Nanobody variants against a betaproteobacterial helix-turn-helix domain protein

The target is a helix-turn-helix domain protein from Betaproteobacteria: MKDKKLPTKMFGAVLQELRLQQALTQDQLAERADTERSHISALERAEKGPSLATIFSLADALKIPAGDLMTLVEQRLKTHRS

The starting binder is a nanobody, numbered sequentially along its chain: QVQLQESGGGLVQAGGSLRLSCTTSGFTDGISNVSWFRQAPGEEREFVGAIGLKLGITYYADSVKGRFTISRDNAKNTFYLQMNSLKTEDTAVYYCAAHELLSGYGGDRLYWGQGTQVTVSS

This is the structural model for those sequences.
């Protein structure tokens, strides 16, 4: 069975990794991204997938280009399939 | 109040191994992540790796992938950083950090340990 949730899981993993790399709390990232901590938590836990607007807001909050963020997600998909 | 204490640092020859421990106290069930950072003299603090406790996902900086492993003692409030194939570039003070989700409407907090010195000689 193809795991249709895998991209969402990898996005959550990348988001959490980048947040932890910058030593940010979920509250701090949420404030930067103009969203709620609960939304960050749901994304990291892969309960929800991000909208396109959310991807751009989070990239800005993490101070990286959105394309770089999504490249990291794609790299994890290639390495951590399953 | 959450408290963290690192231990296990020391002097080791290049190619050797060392295991660091991060013992946590004062925590409730709210720990969500434990991270390791390091800082060499004159450098900025650098991310080493982390473990997300809910999903068990581990993360590693590219410079340590395949050499370092983060784990948890299931019966204890202790987290480990197993460092193998050490290089002189790994010389630094190593810090653990933990995220705690606060109860009620609280957010989350990040707590830091005191650090432990790792010196890798050639």
């Amino acid at each position: 069975m193809k795991d249709k949730k895998l991209p969402t899981k990898m996005f959550g993993a990348v988001l959490q990794e980048l947040r932890l790399q910058q030593a940010l709390t979920q509250d701090q990232l949420a404030e930067r991204a103009d969203t709620e901590r609960s939304h960050i938590s749901a994304l990291e836990r892969a309960e929800k997938g991000p909208s396109l607007a959310t991807i751009f807001s989070l990239a800005d909050a993490l101070k990286i280009p959105a394309g770089d963020l999504m490249t990291l997600v794609e790299q994890r998909l290639k390495t951590h399939r399953s | 109040q959450v408290q963290l204490q690192e231990s296990g640092g020391g002097l080791v020859q290049a190619g050797g191994s060392l295991r660091l421990s991060c013992t946590t106290s004062g925590f409730t069930d709210g720990i969500s992540n434990v991270s390791w950072f390091r800082q060499a003299p004159g450098e900025e603090r650098e991310f080493v790796g982390a473990i997300g406790l809910k999903l068990g996902i581990t993360y590693y900086a590219d410079s340590v992938k395949g050499r370092f492993t983060i784990s948890r003692d299931n019966a204890k409030n202790t987290f480990y950083l197993q460092m193998n194939s050490l290089k002189t570039e790994d010389t630094a003070v190593y810090y653990c950090a933990a995220h705690e989700l606060l109860s009620g409407y609280g957010g989350d907090r990040l707590y830091w340990g005191q650090g432990t010195q790792v010196t890798v000689s050639s």

All structures here are computer models, and all effects on binding are predicted from them rather than measured.

Step 1. The binder receives K54E/L101R. Its K54, in CDR2, lies against the similarly charged target R45, while L101, in CDR3, grazes target Q26 and R37. Compared with the start, the pair produces tighter predicted binding and becomes the baseline, the design on which further changes are made. E54 forms a salt bridge with target R45, while R101 sits near the positive target R37 and binder N33 loses its hydrogen bond to target R19. Turning repulsion into attraction at position 54 may outweigh those costs, though neither change is tested alone.

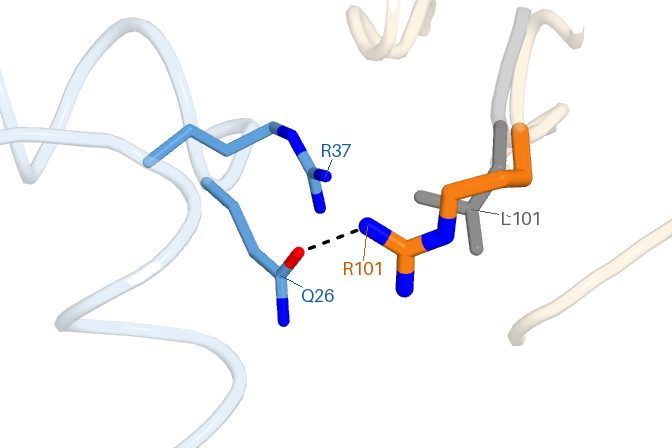
L101R beside target Q26 and R37, with the old side chain gray, the new one orange and the target residues blue. In every panel, a dashed line is a polar contact in that particular model; the discussion ignores those that don't recur across predictions.

Step 2. In G52N/D108H, binder G52 of CDR2 starts out just brushing target Q16. D108, in CDR3, rests on target T25 and Q26 and hydrogen-bonds to the backbone of Q26 and D27, despite sharing D27's charge. Predicted binding worsens sharply, and the baseline stays. The variant cannot be placed reliably, so its contacts are unknown. A histidine ring may fit poorly where aspartate accepts backbone hydrogen bonds.

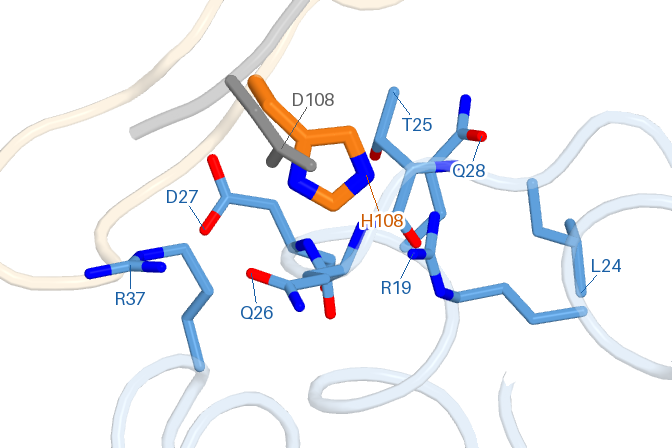
D108H overlaid on the baseline pose, near target T25, Q26 and D27.

Step 3. N33S/D108S alters binder N33, a CDR1 residue resting on target L20, and D108, which engages target T25 through D27. With both serines in place, the binder is expected to bind far worse, and neither is kept. No trustworthy pose emerges. Serine can form hydrogen bonds, but its shorter reach may leave one or both sites less well supported.

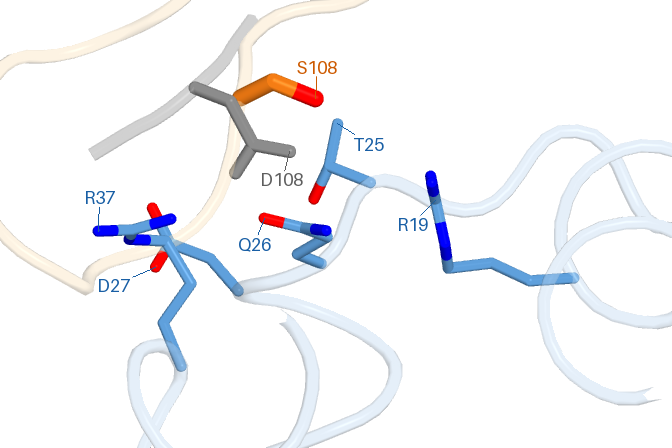
D108S overlaid on the baseline pose, near target T25, Q26 and D27.

Step 4. E54D/Y105S shortens binder E54, the salt-bridge partner of target R45, and replaces Y105, a CDR3 residue with no consistent target contact. Predicted affinity rises, and both changes enter the baseline. D54 lies against target R45 without the salt bridge, binder L55 gains packing there too, and S105 makes no lasting contact. The contacts do not clearly explain the gain, though smaller side chains may let the loops settle more comfortably.

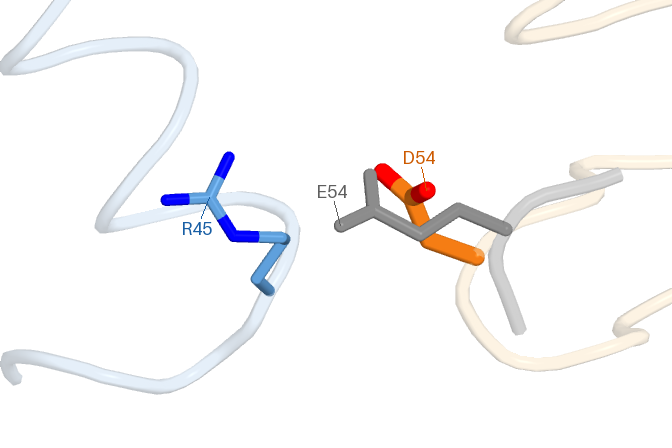
E54D beside target R45.

Step 5. D108L/R109H changes neighbors in the binder's CDR3: D108 bonds to the target backbone at Q26 and D27, while R109 only skims target T25. Against the baseline, the pair produces much looser predicted binding and is dropped. The model finds no dependable placement. Leucine's side chain cannot form hydrogen bonds, a plausible cost, although R109H may contribute.

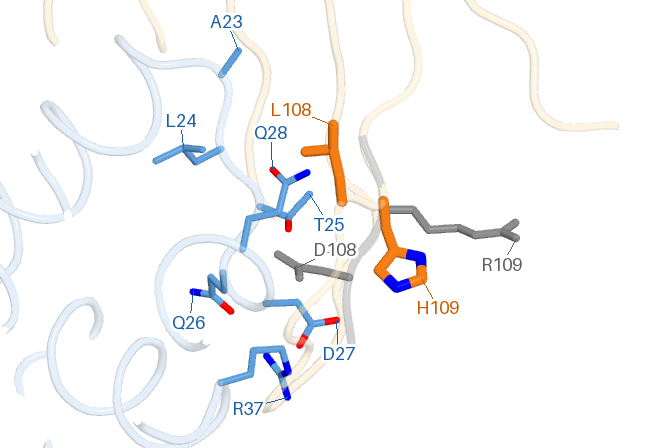
D108L/R109H overlaid on the baseline pose, near target T25, Q26 and D27.

Step 6. N33D/L110Y replaces binder N33, which touches target L20, and L110 in CDR3, which sits against target A23. Computed binding worsens, so the baseline stands. D33 keeps its contact and adds a salt bridge to target R19, and Y110 reaches target T25 as well as A23, but binder F37 loses target Q21. The bulkier tyrosine may disturb nearby packing. Added contacts do not guarantee a better design.

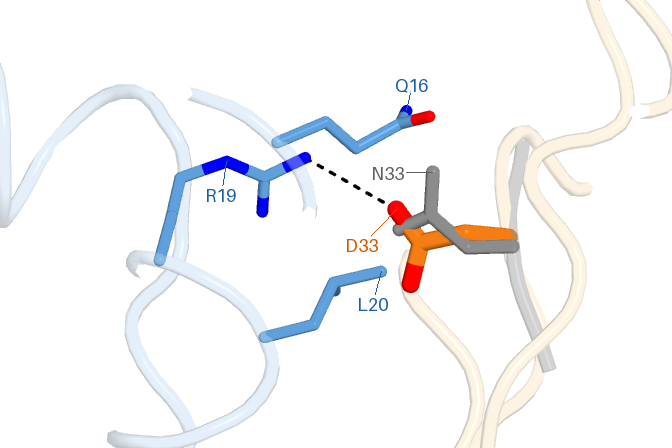
N33D beside target Q16, R19 and L20.

Step 7. H99N/D108H alters two binder CDR3 residues that touch target T25 and bond to the target backbone, H99 at L24 and D108 at Q26 and D27. The variant is predicted to bind about as well as the baseline and is not adopted. It takes a different pose, with both new residues against target L20 and N99 bonded to that residue's backbone. This arrangement may make up for the original bonds, so the tie does not show that they are unimportant.

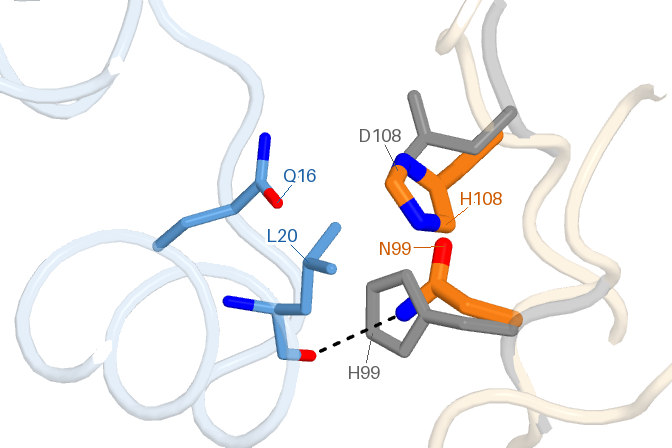
H99N/D108H near target Q16 and L20, with the old binder overlaid on the new pose.

Step 8. D54Y/Y59N falls within the binder's CDR2. D54 touches target R45, while Y59 spreads over target A13, Q16, E17, L20 and R76, hydrogen-bonding to Q16 and the A13 backbone. Predicted affinity falls steeply, and the pair is discarded. In a changed pose, the backbone of Y54 bonds to target E17, and N59 scarcely reaches target Q21 and Q22. Asparagine probably cannot cover the helical surface as the aromatic ring does.

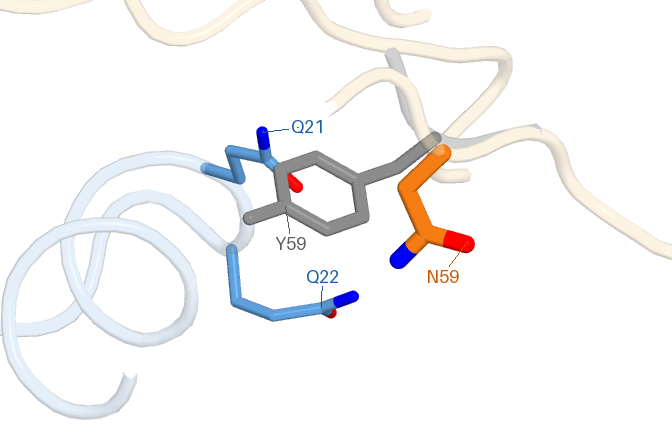
Y59N near target Q21 and Q22, with the old binder overlaid on the new pose.

Step 9. H99G/D108R returns to the binder residues that bond to the backbone of target L24, Q26 and D27. Relative to the baseline, it produces far looser modelled binding and is set aside. The binder sits differently, with G99 making no stable contact and R108 only grazing target L20. Unlike in step 7, neither replacement seems to offer much in exchange for the lost bonds.

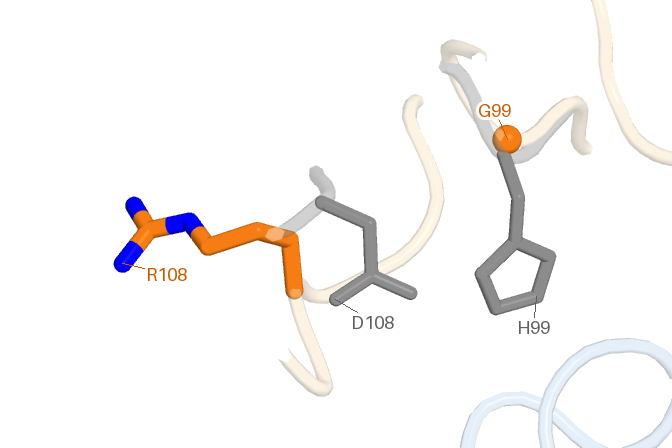
H99G/D108R with the old binder overlaid on the new pose and no target residue close enough to draw.

Step 10. I57V/G106H involves the fringe of the interface, where binder I57 of CDR2 brushes target A13 and G106 of CDR3 brushes target D27. Predicted binding roughly holds, and the baseline is unchanged. V57 lightly touches target R76, and H106 has no regular partner. Binder L102 gains packing against target R37 as L55 loses it against target R45, and these shifts may cancel.

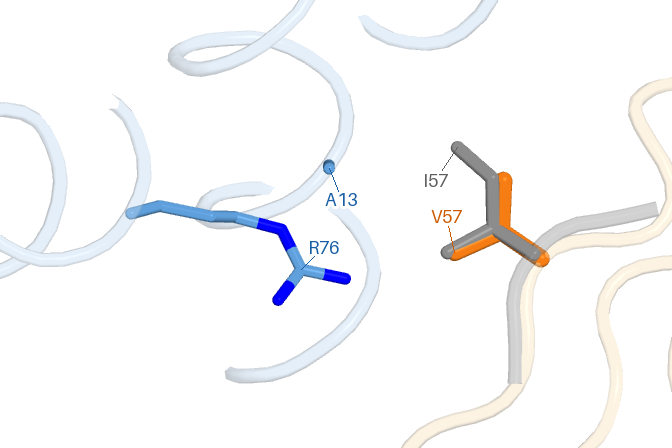
I57V beside target A13 and R76.

Step 11. S35L/Y59V replaces binder S35, a CDR1 residue just within reach of target L20, and Y59, whose contacts include target A13, Q16 and L20. The resulting binder is expected to bind much worse and is not retained. L35 meets target A23, and V59 meets target E17, L20 and Q21 without tyrosine's hydrogen bonds. Binder F37, D54 and H99 also lose their respective links to target Q21, R45 and L24. Hydrophobic contact alone seems a poor substitute for tyrosine, though added bulk at position 35 could also unsettle the fit.

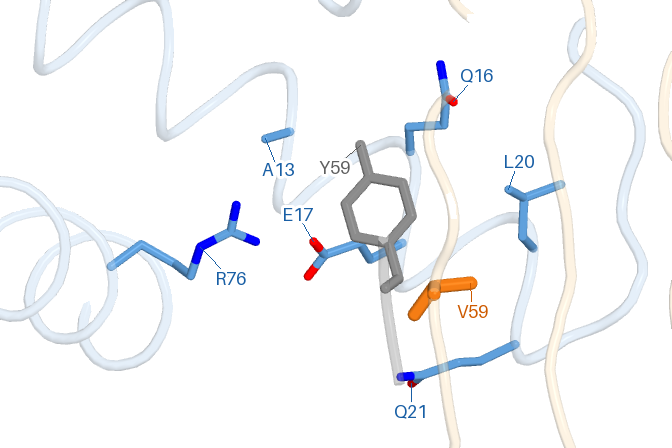
Y59V among target A13, Q16, E17, L20, Q21 and R76.

Step 12. D54Q/L110F changes binder D54, next to target R45, and L110, next to target A23. Computed affinity falls, leaving the baseline in place. The pose shifts, with F110 lying across target L20, A23 and L24 and Q54 only skimming target E17. As in step 6, an aromatic ring at position 110 may be awkward to accommodate, but losing the negative charge near target R45 could also matter.

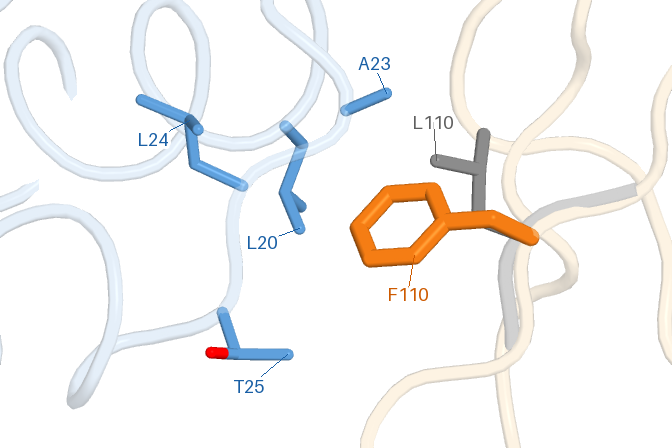
L110F near target L20, A23, L24 and T25, with the old binder overlaid on the new pose.

Step 13. G106Y/L110K replaces binder G106, in glancing contact with target D27, and L110, which covers target A23. Compared with the baseline, this produces much weaker predicted binding and is rejected. No pose is certain enough to show new contacts. A charged lysine may suit alanine's small nonpolar surface poorly, and tyrosine may crowd the loop, although histidine at position 106 is tolerated in step 10.

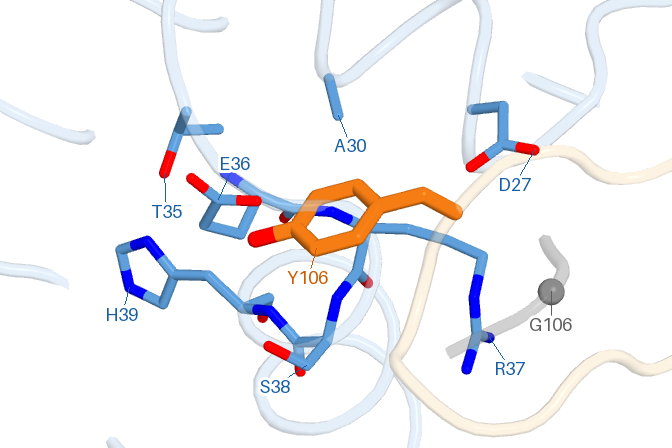
G106Y overlaid on the baseline pose, near target D27, A30 and T35 through H39.

Step 14. Y59T/G104Y takes the ring from binder position 59, where it lies over target A13, Q16, E17, L20 and R76, and adds one at CDR3's G104, which grazes target R37. Modelled binding worsens, and neither change is carried forward. In a different pose, T59 hydrogen-bonds to target Q21 and Y104 finds no steady partner. A small polar residue again seems unable to match the broad coverage of Y59.

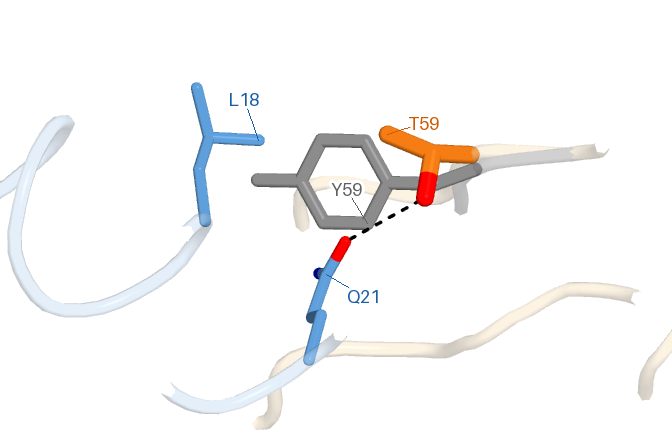
Y59T near target L18 and Q21, with the old binder overlaid on the new pose.

Step 15. G52N/G107E gives side chains to two binder glycines with only faint contacts, G52 at target Q16 and CDR3's G107 at target D27 and R37. With these in place, the binder is predicted to bind better and becomes the baseline. N52 rests against target Q16, while E107 lies on target Q26 and forms a salt bridge with R19, though it also approaches the negative target E44. Binder D54 and L55 give up their packing with target R45, and Y59 with target R76. The new contacts plausibly outweigh these costs, and the result suggests that G52N alone does not account for step 2.

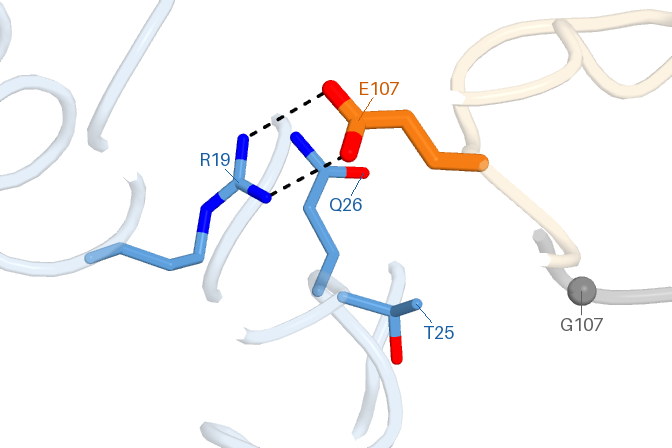
G107E near target R19, T25 and Q26, with the old binder overlaid on the new pose.

Step 16. N33V/L110V puts valine in place of binder N33, against target L20, and L110, against target A23. Predicted affinity drops sharply, so the baseline remains. V33 still meets target L20, but V110 leaves A23 and only brushes target T25. Binder H99 loses its bond to the target L24 backbone and gains contact with L20, while binder N52 and D108 gain hydrogen bonds to target Q16 and the Q26 backbone, respectively. Valine may be too short at position 110 to hold CDR3 against the target loop.

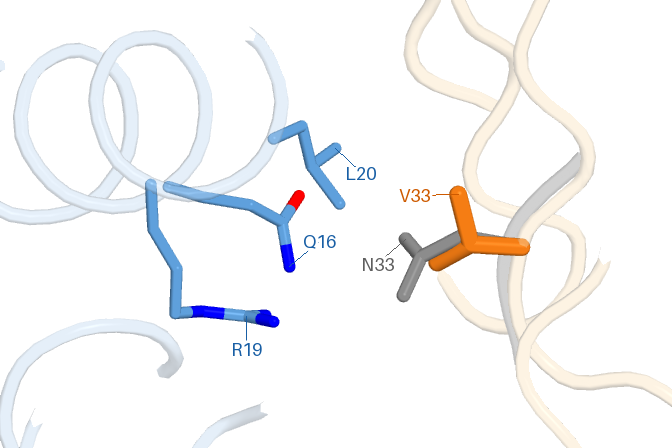
N33V beside target Q16, R19 and L20.

Step 17. S105P/D108S acts on a baseline in which the backbone of binder S105 hydrogen-bonds to target S41 and R45, while D108 now only grazes target T25. The pair produces far looser computed binding and is left out. S108 hydrogen-bonds with target Q26 and D27, and CDR2 gains contacts with target A13, Q16 and R45. However, P105 merely skims target R37, and binder F37 loses target Q21. Proline restricts the backbone and lacks an amide hydrogen, which may explain the lost bonds at position 105 and part of the decline.

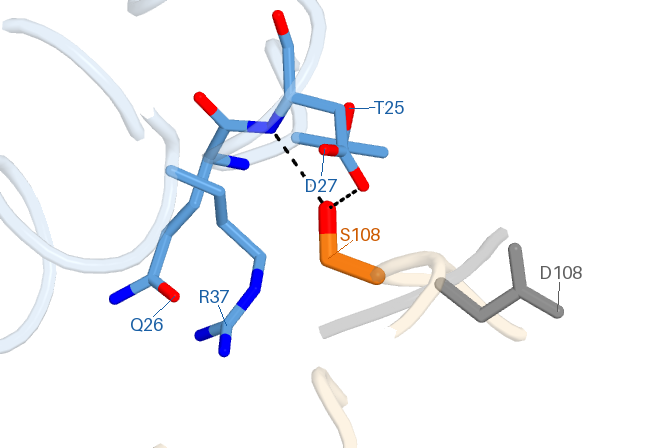
D108S beside target T25, Q26, D27 and R37.

Step 18. S35G/E107R trims binder S35, which lightly touches target L20, and reverses the charge of E107, which pairs with target R19 and rests on Q26. Predicted binding worsens greatly, and the baseline is kept. R107 hardly reaches target D27 and R37. Binder N33 and N52 gain contacts, but F37 loses target Q21 and A23, and Y59 loses its bond to the target A13 backbone. Repulsion from target R19 is a likely contributor, though the glycine's share is unknown.

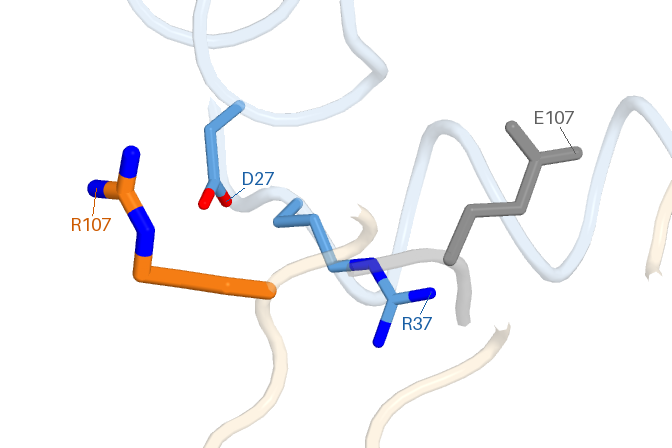
E107R near target D27 and R37, with the old binder overlaid on the new pose.

Step 19. L55K/Y59N changes binder L55, a CDR2 residue at the edge of target Q16 and E44, and Y59, which covers target A13, Q16, E17 and L20. This variant is expected to bind far worse and is not adopted. K55 only brushes target A13 and Q16, while N59 touches target E17 and bonds to Q21. Among other contacts gained and lost, binder F47 parts from target L20. As in step 8, the missing tyrosine ring is a plausible cause.

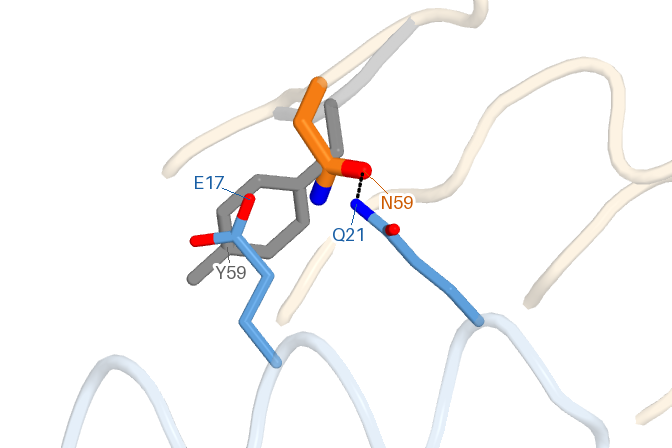
Y59N near target E17 and Q21, with the old binder overlaid on the new pose.

The highest-ranked design is the baseline from step 15, which differs from the start by G52N/K54D/L101R/Y105S/G107E. Its interface is modelled with confidence, and it is predicted to bind far better than the starting nanobody.

Its sequence is: QVQLQESGGGLVQAGGSLRLSCTTSGFTDGISNVSWFRQAPGEEREFVGAINLDLGITYYADSVKGRFTISRDNAKNTFYLQMNSLKTEDTAVYYCAAHERLSGSGEDRLYWGQGTQVTVSS

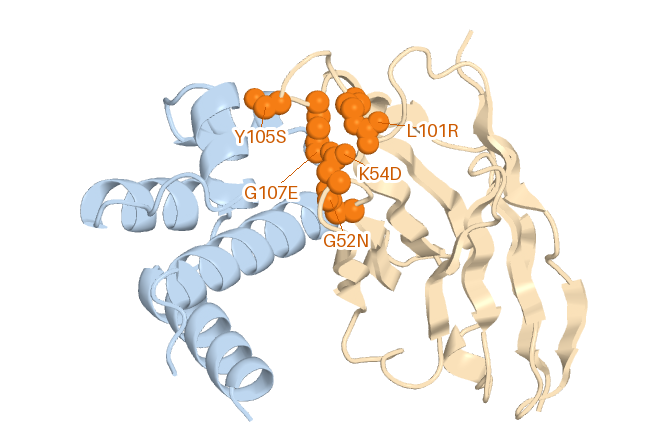
The whole final complex, with the target pale blue, the binder pale orange and the side chains that differ from the start as orange spheres.

Because every step pairs two changes, preferences at single positions are inferences. The predictions favor a binder that covers target L20, Q21 and A23 with nonpolar side chains: framework F37, F47 and W112, together with leucine at position 110. They also favor tyrosine at binder position 59, with its ring and hydrogen bonds along the target helix from A13 to L20. Binder N33 and N52 add contact with that helix, and H99 bonds to the target L24 backbone.

Near the target's arginines, the predictions favor glutamate at binder position 107, paired with target R19, and an acidic residue over lysine at 54, although D54 no longer lies against target R45 in the final model. Serine at binder position 105 allows backbone bonds to target S41 and R45. Aspartate remains the safest choice at 108 despite its slight final contact, since all variants replacing it rank far lower except one that ties in another pose.

The predictions disfavor binders carrying smaller residues at 59, aromatic, shorter or charged residues at 110, glycine at 99, proline at 105 or arginine at 107. New contacts appear to help most when the packing around target L20, Q21 and A23 stays intact.